User: A lysine on a helix of ribose 5-phosphate isomerase B from Endomicrobiia faces an aspartate of my antibody Fv. How do edits around this site fare?

Target: MKLAFGTDHAAAGVRNKVKEYFQSGGYEIEDFGFFGNGSCDYPDYAVKVAEAVISKKADRGILICGTGIGMSIAANKIKGIIAAVCWDEDTAKLAACHNGANVLCLGSRTATLSELCQRIKIFLGTPFEERHLQRIRKIEEIEKQQYRK

Starting Fv: VH: EVQLQESGPSLVKPSQTLSLTCSVTGDSITFLQLSWIRKFPGNKLEYMGYIDFKGSTAYHPSLKSRISITRDTSKNQYYLQLNSVTTEDTATYYCASGNGWVWGAGTTVTVSS VL: DIVLTQSPATLSVTPGDSVSLSCRASQSVSNKLHWYQQKSHESPRLLIKYATTLHSGIPSRFSGSGSGTDFTLSINSVETEDFGMYFCQQIKSKISTFGGGTKLEIK

Co-folded model of the target and the binder:
């Protein structure tokens, strides 16, 4: 499985450990940053991850910032992205099985390395439940109508 | 932190099935991809195949008719079966995380009458 | 199959020498190439991942370079603990392949 990975500066202390954990498990990761010191603008990385998912360069996207909220807002502006914020194992599971998310957004400020890795594992390992497909189609129709204006 | 240990017989007779176990500690295998790799006499490495975190497998084309890789998530173990072995299957067998990130200690299997 | 050709087959050096080991792929593997060390009676150890990235815990005297079809593992100032076999592996294919190996031995 290929993952597109992106973070802002709030995840600087944990991002490399999360990445290496999934690489050691056999996930191929394309890491879009942020790689620097100091602060950055999280939408820049959210867009890169979202575009990698839409272009099929990656199967799923993982975005980490302080709360995950900003990453989700930015990623959802990209046509075809369903980016979900999770804050526990249940919301990581539901993001996959109910909401059909192709991008998971997490907050590093209130989660340990172990919690972040566990939520990502659950997201990646939980299959979509086809009985929810009708709702995904309604989301797609909302998006399609925006482009007809 | 992930640790791998192979176990199984050191001697198998031609035409029999080779069965090996890879025991994993330090993490749950429900989220791991595991590869089986063997080293022949003469230091040649062969990637035999893998089982991914969803339980889907892929195998080397030359082995496809006689190899099976499975797992038991409740035991945190992976299994290799290689049917109809010949002396050409004499090798050291390794399990490894991902494509070779962490390796087990290896187990040497001799195929001989 | 993607064939990886390692050269030389054997490289004899004195501790302190700097060396380079070659791995050539039969077709482009982009950066999807790993390097391993295997000493006698030990398991392979990952040294370099994705052609150029040093794996955690590996001494900085090891480095990797190249992309596409031509890859090099470099050891700056070989130490006595570095003698053994070195393998490259491509991970572009679903079923990966290994090079034939280079033996690094004391002169």
């Amino acid at each position: 499985m290929k993952l597109a990975f992106g973070t802002d500066h709030a995840a600087a202390g944990v991002r490399n450990k999360v990445k290496e954990y999934f690489q050691s498990g056999g996930y191929e990761i394309e890491d879009f940053g942020f790689f620097g010191n100091g602060s950055c603008d999280y939408p820049d990385y959210a867009v890169k991850v979202a575009e990698a998912v839409i272009s099929k360069k990656a199967d799923r996207g993982i975005l980490i910032c302080g709360t995950g909220i900003g990453m989700s807002i930015a990623a959802n502006k990209i046509k075809g992205i369903i980016a979900a914020v999770c804050w526990d194992e249940d919301t990581a599971k539901l993001a996959a099985c109910h909401n059909g998310a192709n991008v998971l957004c997490l907050g590093s400020r209130t989660a340990t390395l172990s919690e972040l890795c566990q939520r990502i594992k659950i997201f990646l390992g939980t299959p979509f439940e086809e009985r929810h497909l009708q709702r995904i189609r309604k989301i797609e129709e909302i998006e399609k109508q925006q482009y007809r204006k | 932190e992930v640790q791998l240990q192979e176990s199984g017989p050191s001697l198998v007779k031609p035409s029999q099935t080779l069965s090996l176990t890879c025991s994993v500690t330090g993490d749950s295998i429900t989220f791991l991809q595991l590869s089986w790799i063997r080293k022949f006499p003469g230091n040649k490495l062969e990637y035999m195949g893998y089982i991914d975190f969803k339980g889907s497998t892929a195998y080397h084309p030359s082995l496809k008719s006689r190899i099976s890789i499975t797992r038991d998530t409740s035991k945190n173990q992976y299994y290799l079966q290689l049917n109809s072995v010949t002396t050409e299957d004499t090798a050291t067998y390794y399990c490894a995380s991902g494509n070779g990130w962490v390796w087990g200690a290896g187990t040497t299997v001799t195929v001989s009458s | 199959d993607i064939v990886l050709t390692q050269s030389p087959a054997t490289l004899s050096v004195t501790p302190g020498d700097s060396v380079s080991l070659s791995c050539r792929a039969s077709q482009s593997v982009s950066n999807k190439l790993h390097w391993y060390q295997q000493k006698s009676h030990e398991s392979p150890r990952l040294l370099i991942k994705y052609a150029t990235t040093l794996h955690s815990g590996i001494p900085s005297r090891f480095s990797g370079s190249g992309s596409g079809t031509d890859f090099t593992l470099s050891i700056n100032s070989v130490e006595t603990e570095d003698f053994g076999m070195y393998f490259c592996q491509q991970i572009k294919s679903k079923i990966s392949t290994f090079g034939g190996g280079t033996k690094l031995e004391i002169k």

Reply: Every structure here is a computed model of the complex, so each outcome is a prediction rather than a measurement. That lysine is Lys121. Target residues have no prefix, while H: and L: mark the antibody's heavy and light chains, each numbered sequentially. The reference is the best design so far.

User: What does H:p.Asp27Thr do?

Reply: It ranks far lower. In CDR-H1, H:Asp27 forms a salt bridge with Lys121 and a hydrogen bond with Tyr21. Neutral threonine cannot supply the charge pair, a likely cause, though the variant has no reliable pose to inspect.

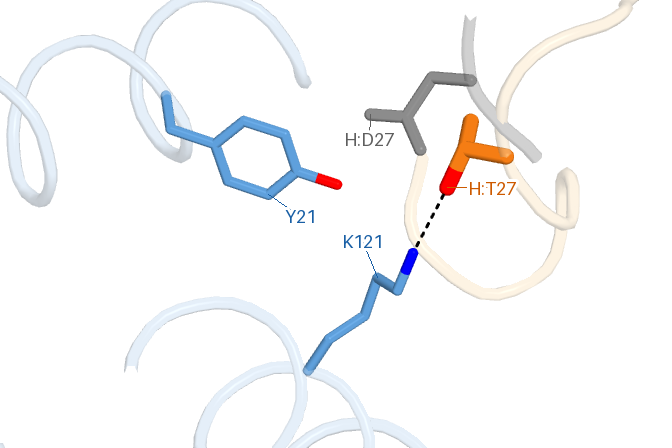
H:p.Asp27Thr beside Tyr21 and Lys121, with the old side chain gray, the new one orange and target residues blue. In every panel, a dashed line is a polar contact in that particular model; some don't hold up in repeat predictions, and the text doesn't count them.

User: And H:p.Phe53Leu?

Reply: A large predicted loss. The CDR-H2 ring rests against Met1 and Tyr27, and with leucine the antibody cannot be placed confidently. A shorter, branched side chain may fit that surface poorly.

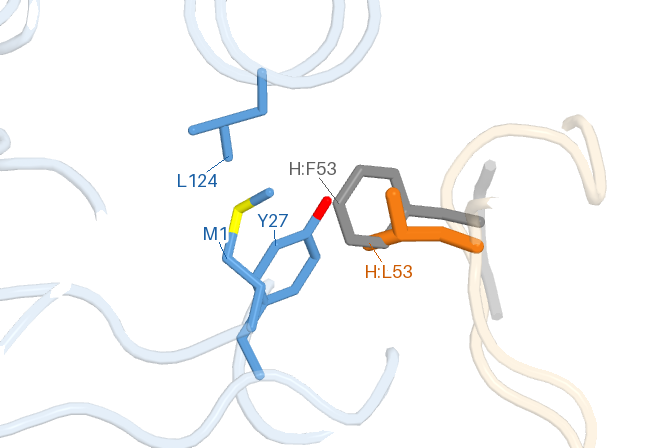
H:p.Phe53Leu with target Met1, Tyr27 and Leu124.

User: What about H:p.Trp101Phe?

Reply: It ranks higher and becomes the reference. Both rings lie against Gln23 and Ser24, but nearby in CDR-H3, H:Gly98 gains a backbone-to-backbone hydrogen bond with Ser24. The smaller ring may let the loop settle against the helix.

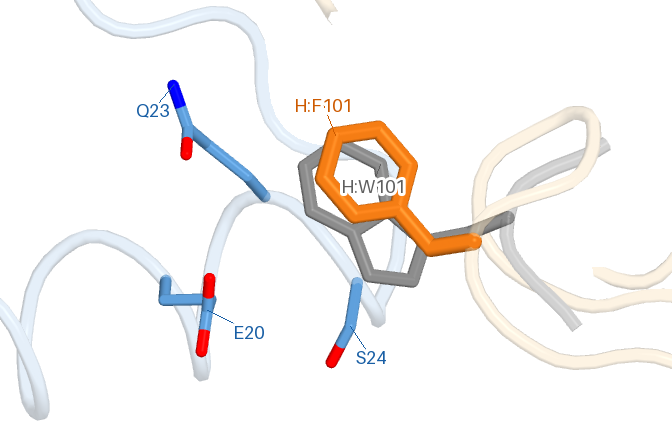
H:p.Trp101Phe with target Glu20, Gln23 and Ser24.

User: How does H:p.Gln33Lys fare?

Reply: The calculation favors it, and it is carried forward. Either residue at this CDR-H1 position bonds through its backbone to the backbone of Gly25, so the contacts don't explain the gain.

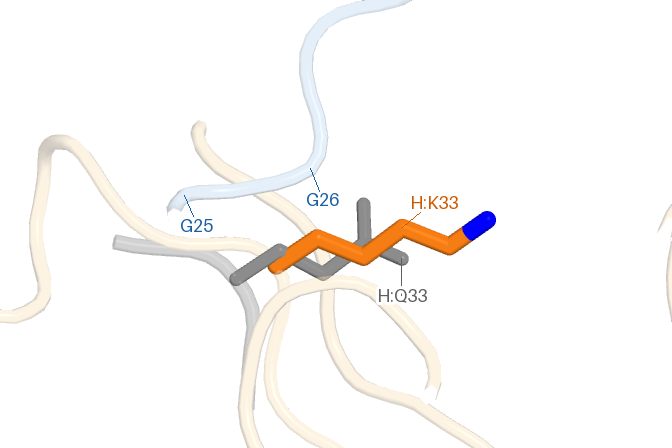
H:p.Gln33Lys beside target Gly25 and Gly26.

User: And H:p.Lys33Met, at the same position?

Reply: The predicted effect is negative, so lysine stays. Methionine keeps the Gly25 bond and adds contact with Gly26, but H:Phe53 loses its own contact there. The two side chains may compete for space.

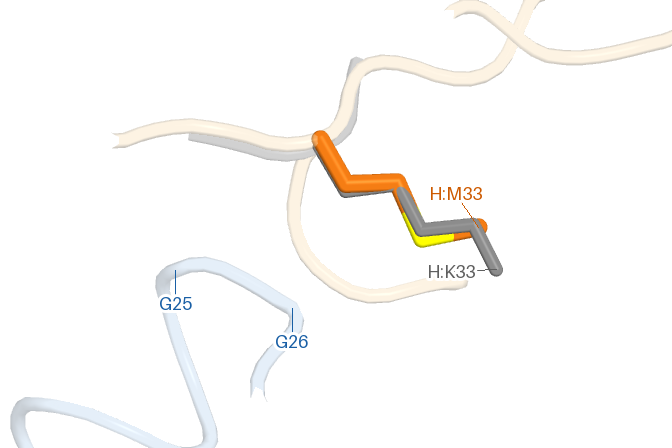
H:p.Lys33Met beside target Gly25 and Gly26.

User: What happens with H:p.Asp27Glu + H:p.Phe53Met + L:p.His55Gln + L:p.Ser56Asp?

Reply: A predicted gain, and all four enter the reference. The longer H:Glu27 preserves the links to Tyr21 and Lys121. Flexible H:Met53 still covers Gly26 and Tyr27 but leaves Met1.

In CDR-L2, both edits remove hydrogen bonds to Glu20. L:Gln55 has no lasting target contact, and L:Asp56 puts a negative charge near that acid, which is normally unfavorable. Meanwhile, L:Tyr50 comes to rest on Gln23. No single edit can take the credit.

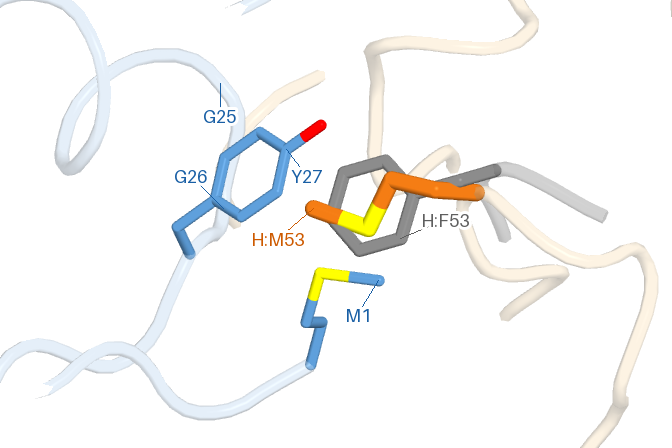
H:p.Phe53Met with target Met1, Gly25, Gly26 and Tyr27.

User: And H:p.Glu27Phe + H:p.Phe31Trp + H:p.Gly98Asn + H:p.Phe101Gly?

Reply: This variant ranks far lower, with no dependable pose. It removes the acid paired with Lys121, enlarges the ring lying on Lys121 and Gly125, adds a side chain where H:Gly98 skims Ser24 through Gly26, and strips the ring from Ser24. Any of these could contribute.

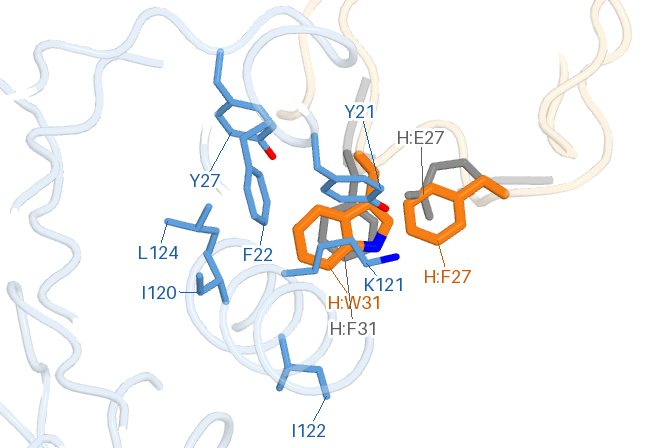
H:p.Phe31Trp and H:p.Glu27Phe overlaid on the reference pose, near target Tyr21, Tyr27 and Lys121.

User: What does H:p.Ser97Asp do?

Reply: The calculation strongly disfavors it. H:Ser97 in CDR-H3 only grazes Ser24 in the reference, and the variant's placement is uncertain. Perhaps a larger, charged group lacks room or a partner there.

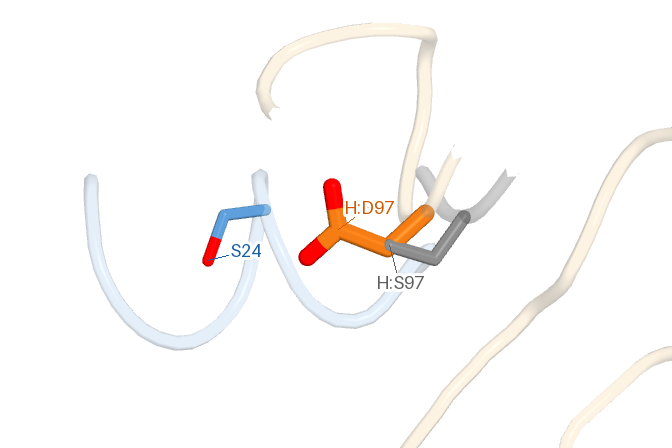
H:p.Ser97Asp beside target Ser24.

User: How about H:p.Phe31Met?

Reply: It ranks lower. In CDR-H1, H:Phe31 spans Lys121 and Gly125, whereas methionine keeps only Lys121. Glycine leaves the helix backbone exposed, which may suit a broad, flat ring.

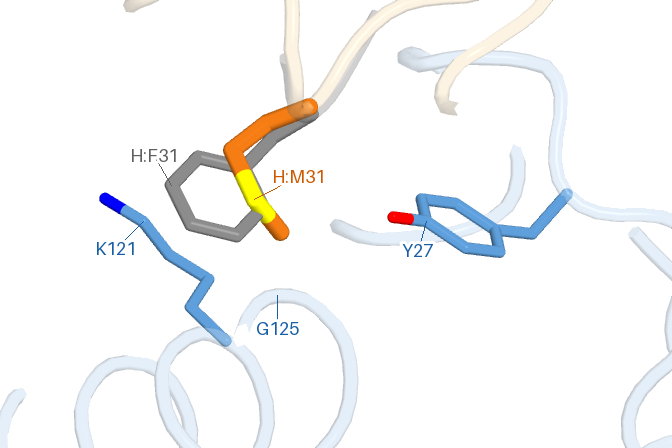
H:p.Phe31Met with target Tyr27, Lys121 and Gly125.

User: And H:p.Phe31Leu?

Reply: Also a predicted loss. Leucine likewise meets Lys121 and misses Gly125, suggesting that hydrophobicity alone doesn't replace the ring's reach.

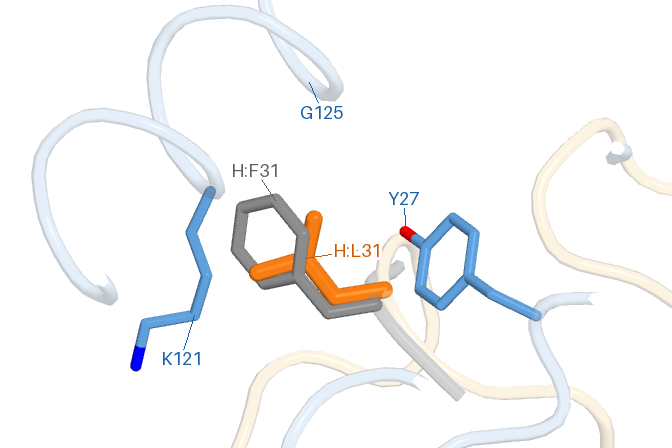
H:p.Phe31Leu with target Tyr27, Lys121 and Gly125.

User: What comes of H:p.Lys54Arg?

Reply: The ranking is essentially unchanged, so the reference stands. Both CDR-H2 residues lean on Met1. Arginine avoids the lysine's close approach to the similarly charged Arg60, with no evident benefit.

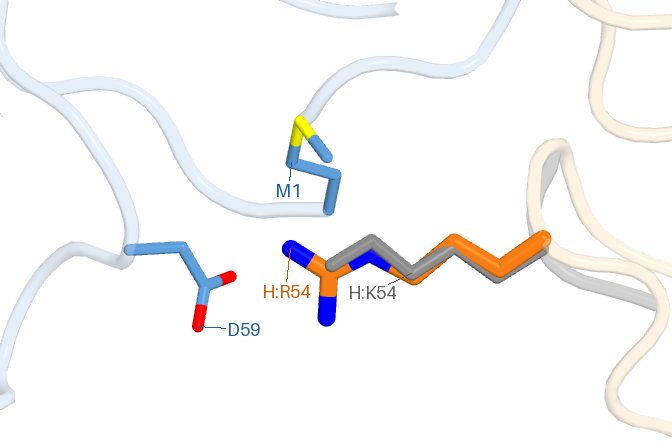
H:p.Lys54Arg with target Met1 and Asp59.

User: And H:p.Glu27Asp + H:p.Lys33Met + H:p.Met53Phe + L:p.Ile91Val?

Reply: The predicted effect is strongly negative. Yet H:Asp27 keeps both polar links and adds packing against Lys121, H:Met33 retains the Gly25 and Gly26 contacts, and H:Phe53 regains Met1. Neither L:Ile91 nor L:Val91 in CDR-L3 consistently touches the target.

L:Tyr50 does lose Gln23, and H:Met33 is disfavored alone in an earlier reference, but the contacts hardly explain so large a drop.

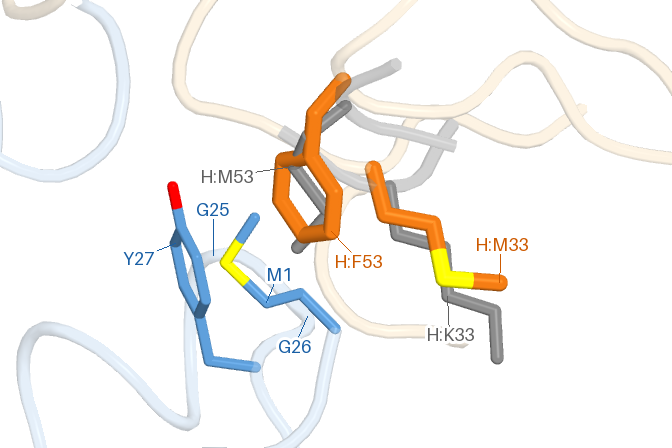
H:p.Met53Phe and H:p.Lys33Met with target Met1, Gly25, Gly26 and Tyr27.

User: What about H:p.Phe31Glu?

Reply: It ranks far lower and yields no trustworthy pose. An acid near Lys121 might seem attractive, but it replaces the ring covering that residue and Gly125. The lysine already pairs with H:Glu27, so nonpolar coverage probably matters more here.

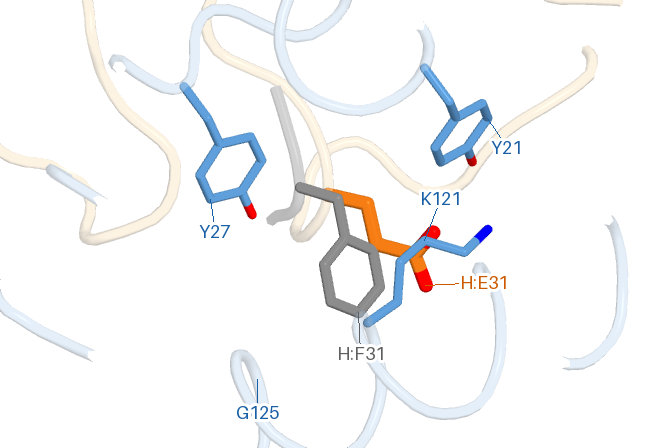
H:p.Phe31Glu overlaid on the reference pose, with target Tyr21, Tyr27, Lys121 and Gly125.

User: How does H:p.Glu27Lys + H:p.Thr30Ser + H:p.Leu32Asn + H:p.Lys33Leu fare?

Reply: A large predicted loss, with the complex left uncertain. In the reference, H:Thr30 brushes Tyr27, H:Leu32 sits against Gly25, and H:Lys33 engages Gly25 and Gly26. Reversing the charge facing Lys121 could cause repulsion, and polar asparagine could weaken the Gly25 packing, but these CDR-H1 effects can't be separated.

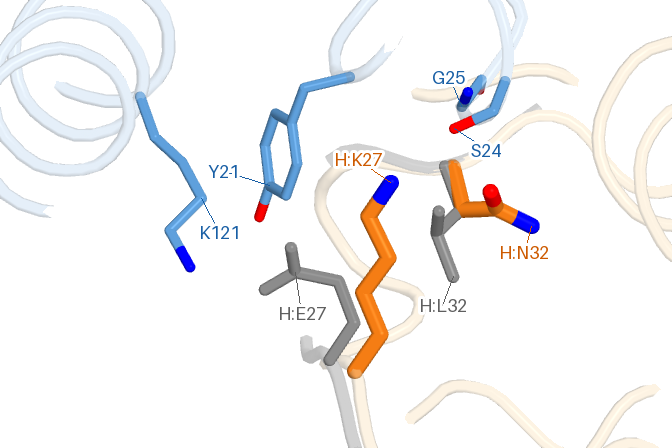
H:p.Glu27Lys and H:p.Leu32Asn with target Tyr21, Ser24, Gly25 and Lys121.

User: And H:p.Glu27Gln + H:p.Phe31Ser + H:p.Met53Ile + H:p.Gly98Leu?

Reply: It is heavily disfavored by the calculation, and no convincing pose emerges. Glutamine drops the charge that pairs with Lys121, and serine removes the neighboring ring. Isoleucine introduces branching where methionine meets Gly26 and Tyr27, while leucine adds bulk near Ser24. The blame may be shared.

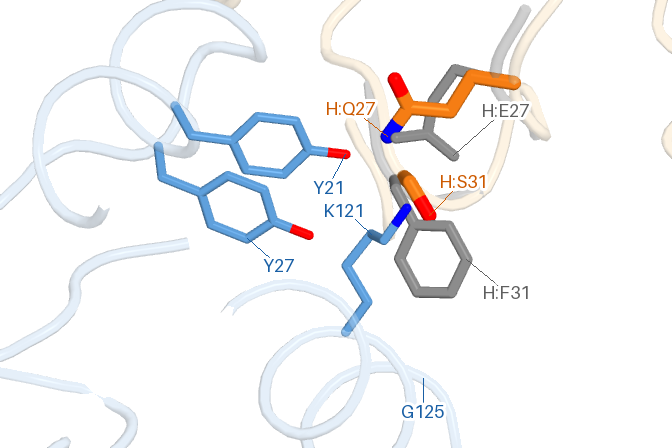
H:p.Phe31Ser and H:p.Glu27Gln overlaid on the reference pose, with target Tyr21, Tyr27, Lys121 and Gly125.

User: Which design ranks highest overall?

Reply: The one carrying H:p.Asp27Glu + H:p.Gln33Lys + H:p.Phe53Met + H:p.Trp101Phe + L:p.His55Gln + L:p.Ser56Asp. It ranks far above the start, with a confidently predicted interface.

Its sequence: VH: EVQLQESGPSLVKPSQTLSLTCSVTGESITFLKLSWIRKFPGNKLEYMGYIDMKGSTAYHPSLKSRISITRDTSKNQYYLQLNSVTTEDTATYYCASGNGFVWGAGTTVTVSS VL: DIVLTQSPATLSVTPGDSVSLSCRASQSVSNKLHWYQQKSHESPRLLIKYATTLQDGIPSRFSGSGSGTDFTLSINSVETEDFGMYFCQQIKSKISTFGGGTKLEIK

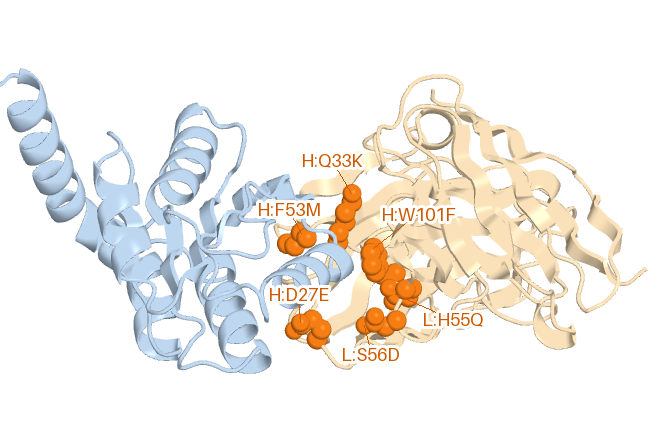
The whole final complex, with the target pale blue, the antibody pale orange and side chains differing from the start as orange spheres.

User: So what does this target want from a binder?

Reply: The predictions favor meeting Lys121 in two ways: an acid such as H:Glu27, which also bonds to Tyr21, and the flat ring of H:Phe31, which reaches Gly125.

Along the target's Gly25 to Tyr27 loop, the favored design uses nonpolar packing from H:Leu32 and H:Met53, plus a backbone bond from H:Lys33, where lysine outranks glutamine and methionine. Against Ser24, H:Phe101 is preferred to tryptophan. Salt bridges from L:Lys32 to Glu28 and L:Lys49 to Glu20 persist, though no variant tests them.

The predictions argue against removing the charge of H:Glu27, trading the H:Phe31 ring for an aliphatic or acidic chain, putting leucine at heavy position 53, or replacing H:Ser97 with aspartate. Enlarging H:Gly98 is also suspect, but that evidence comes only from combined edits.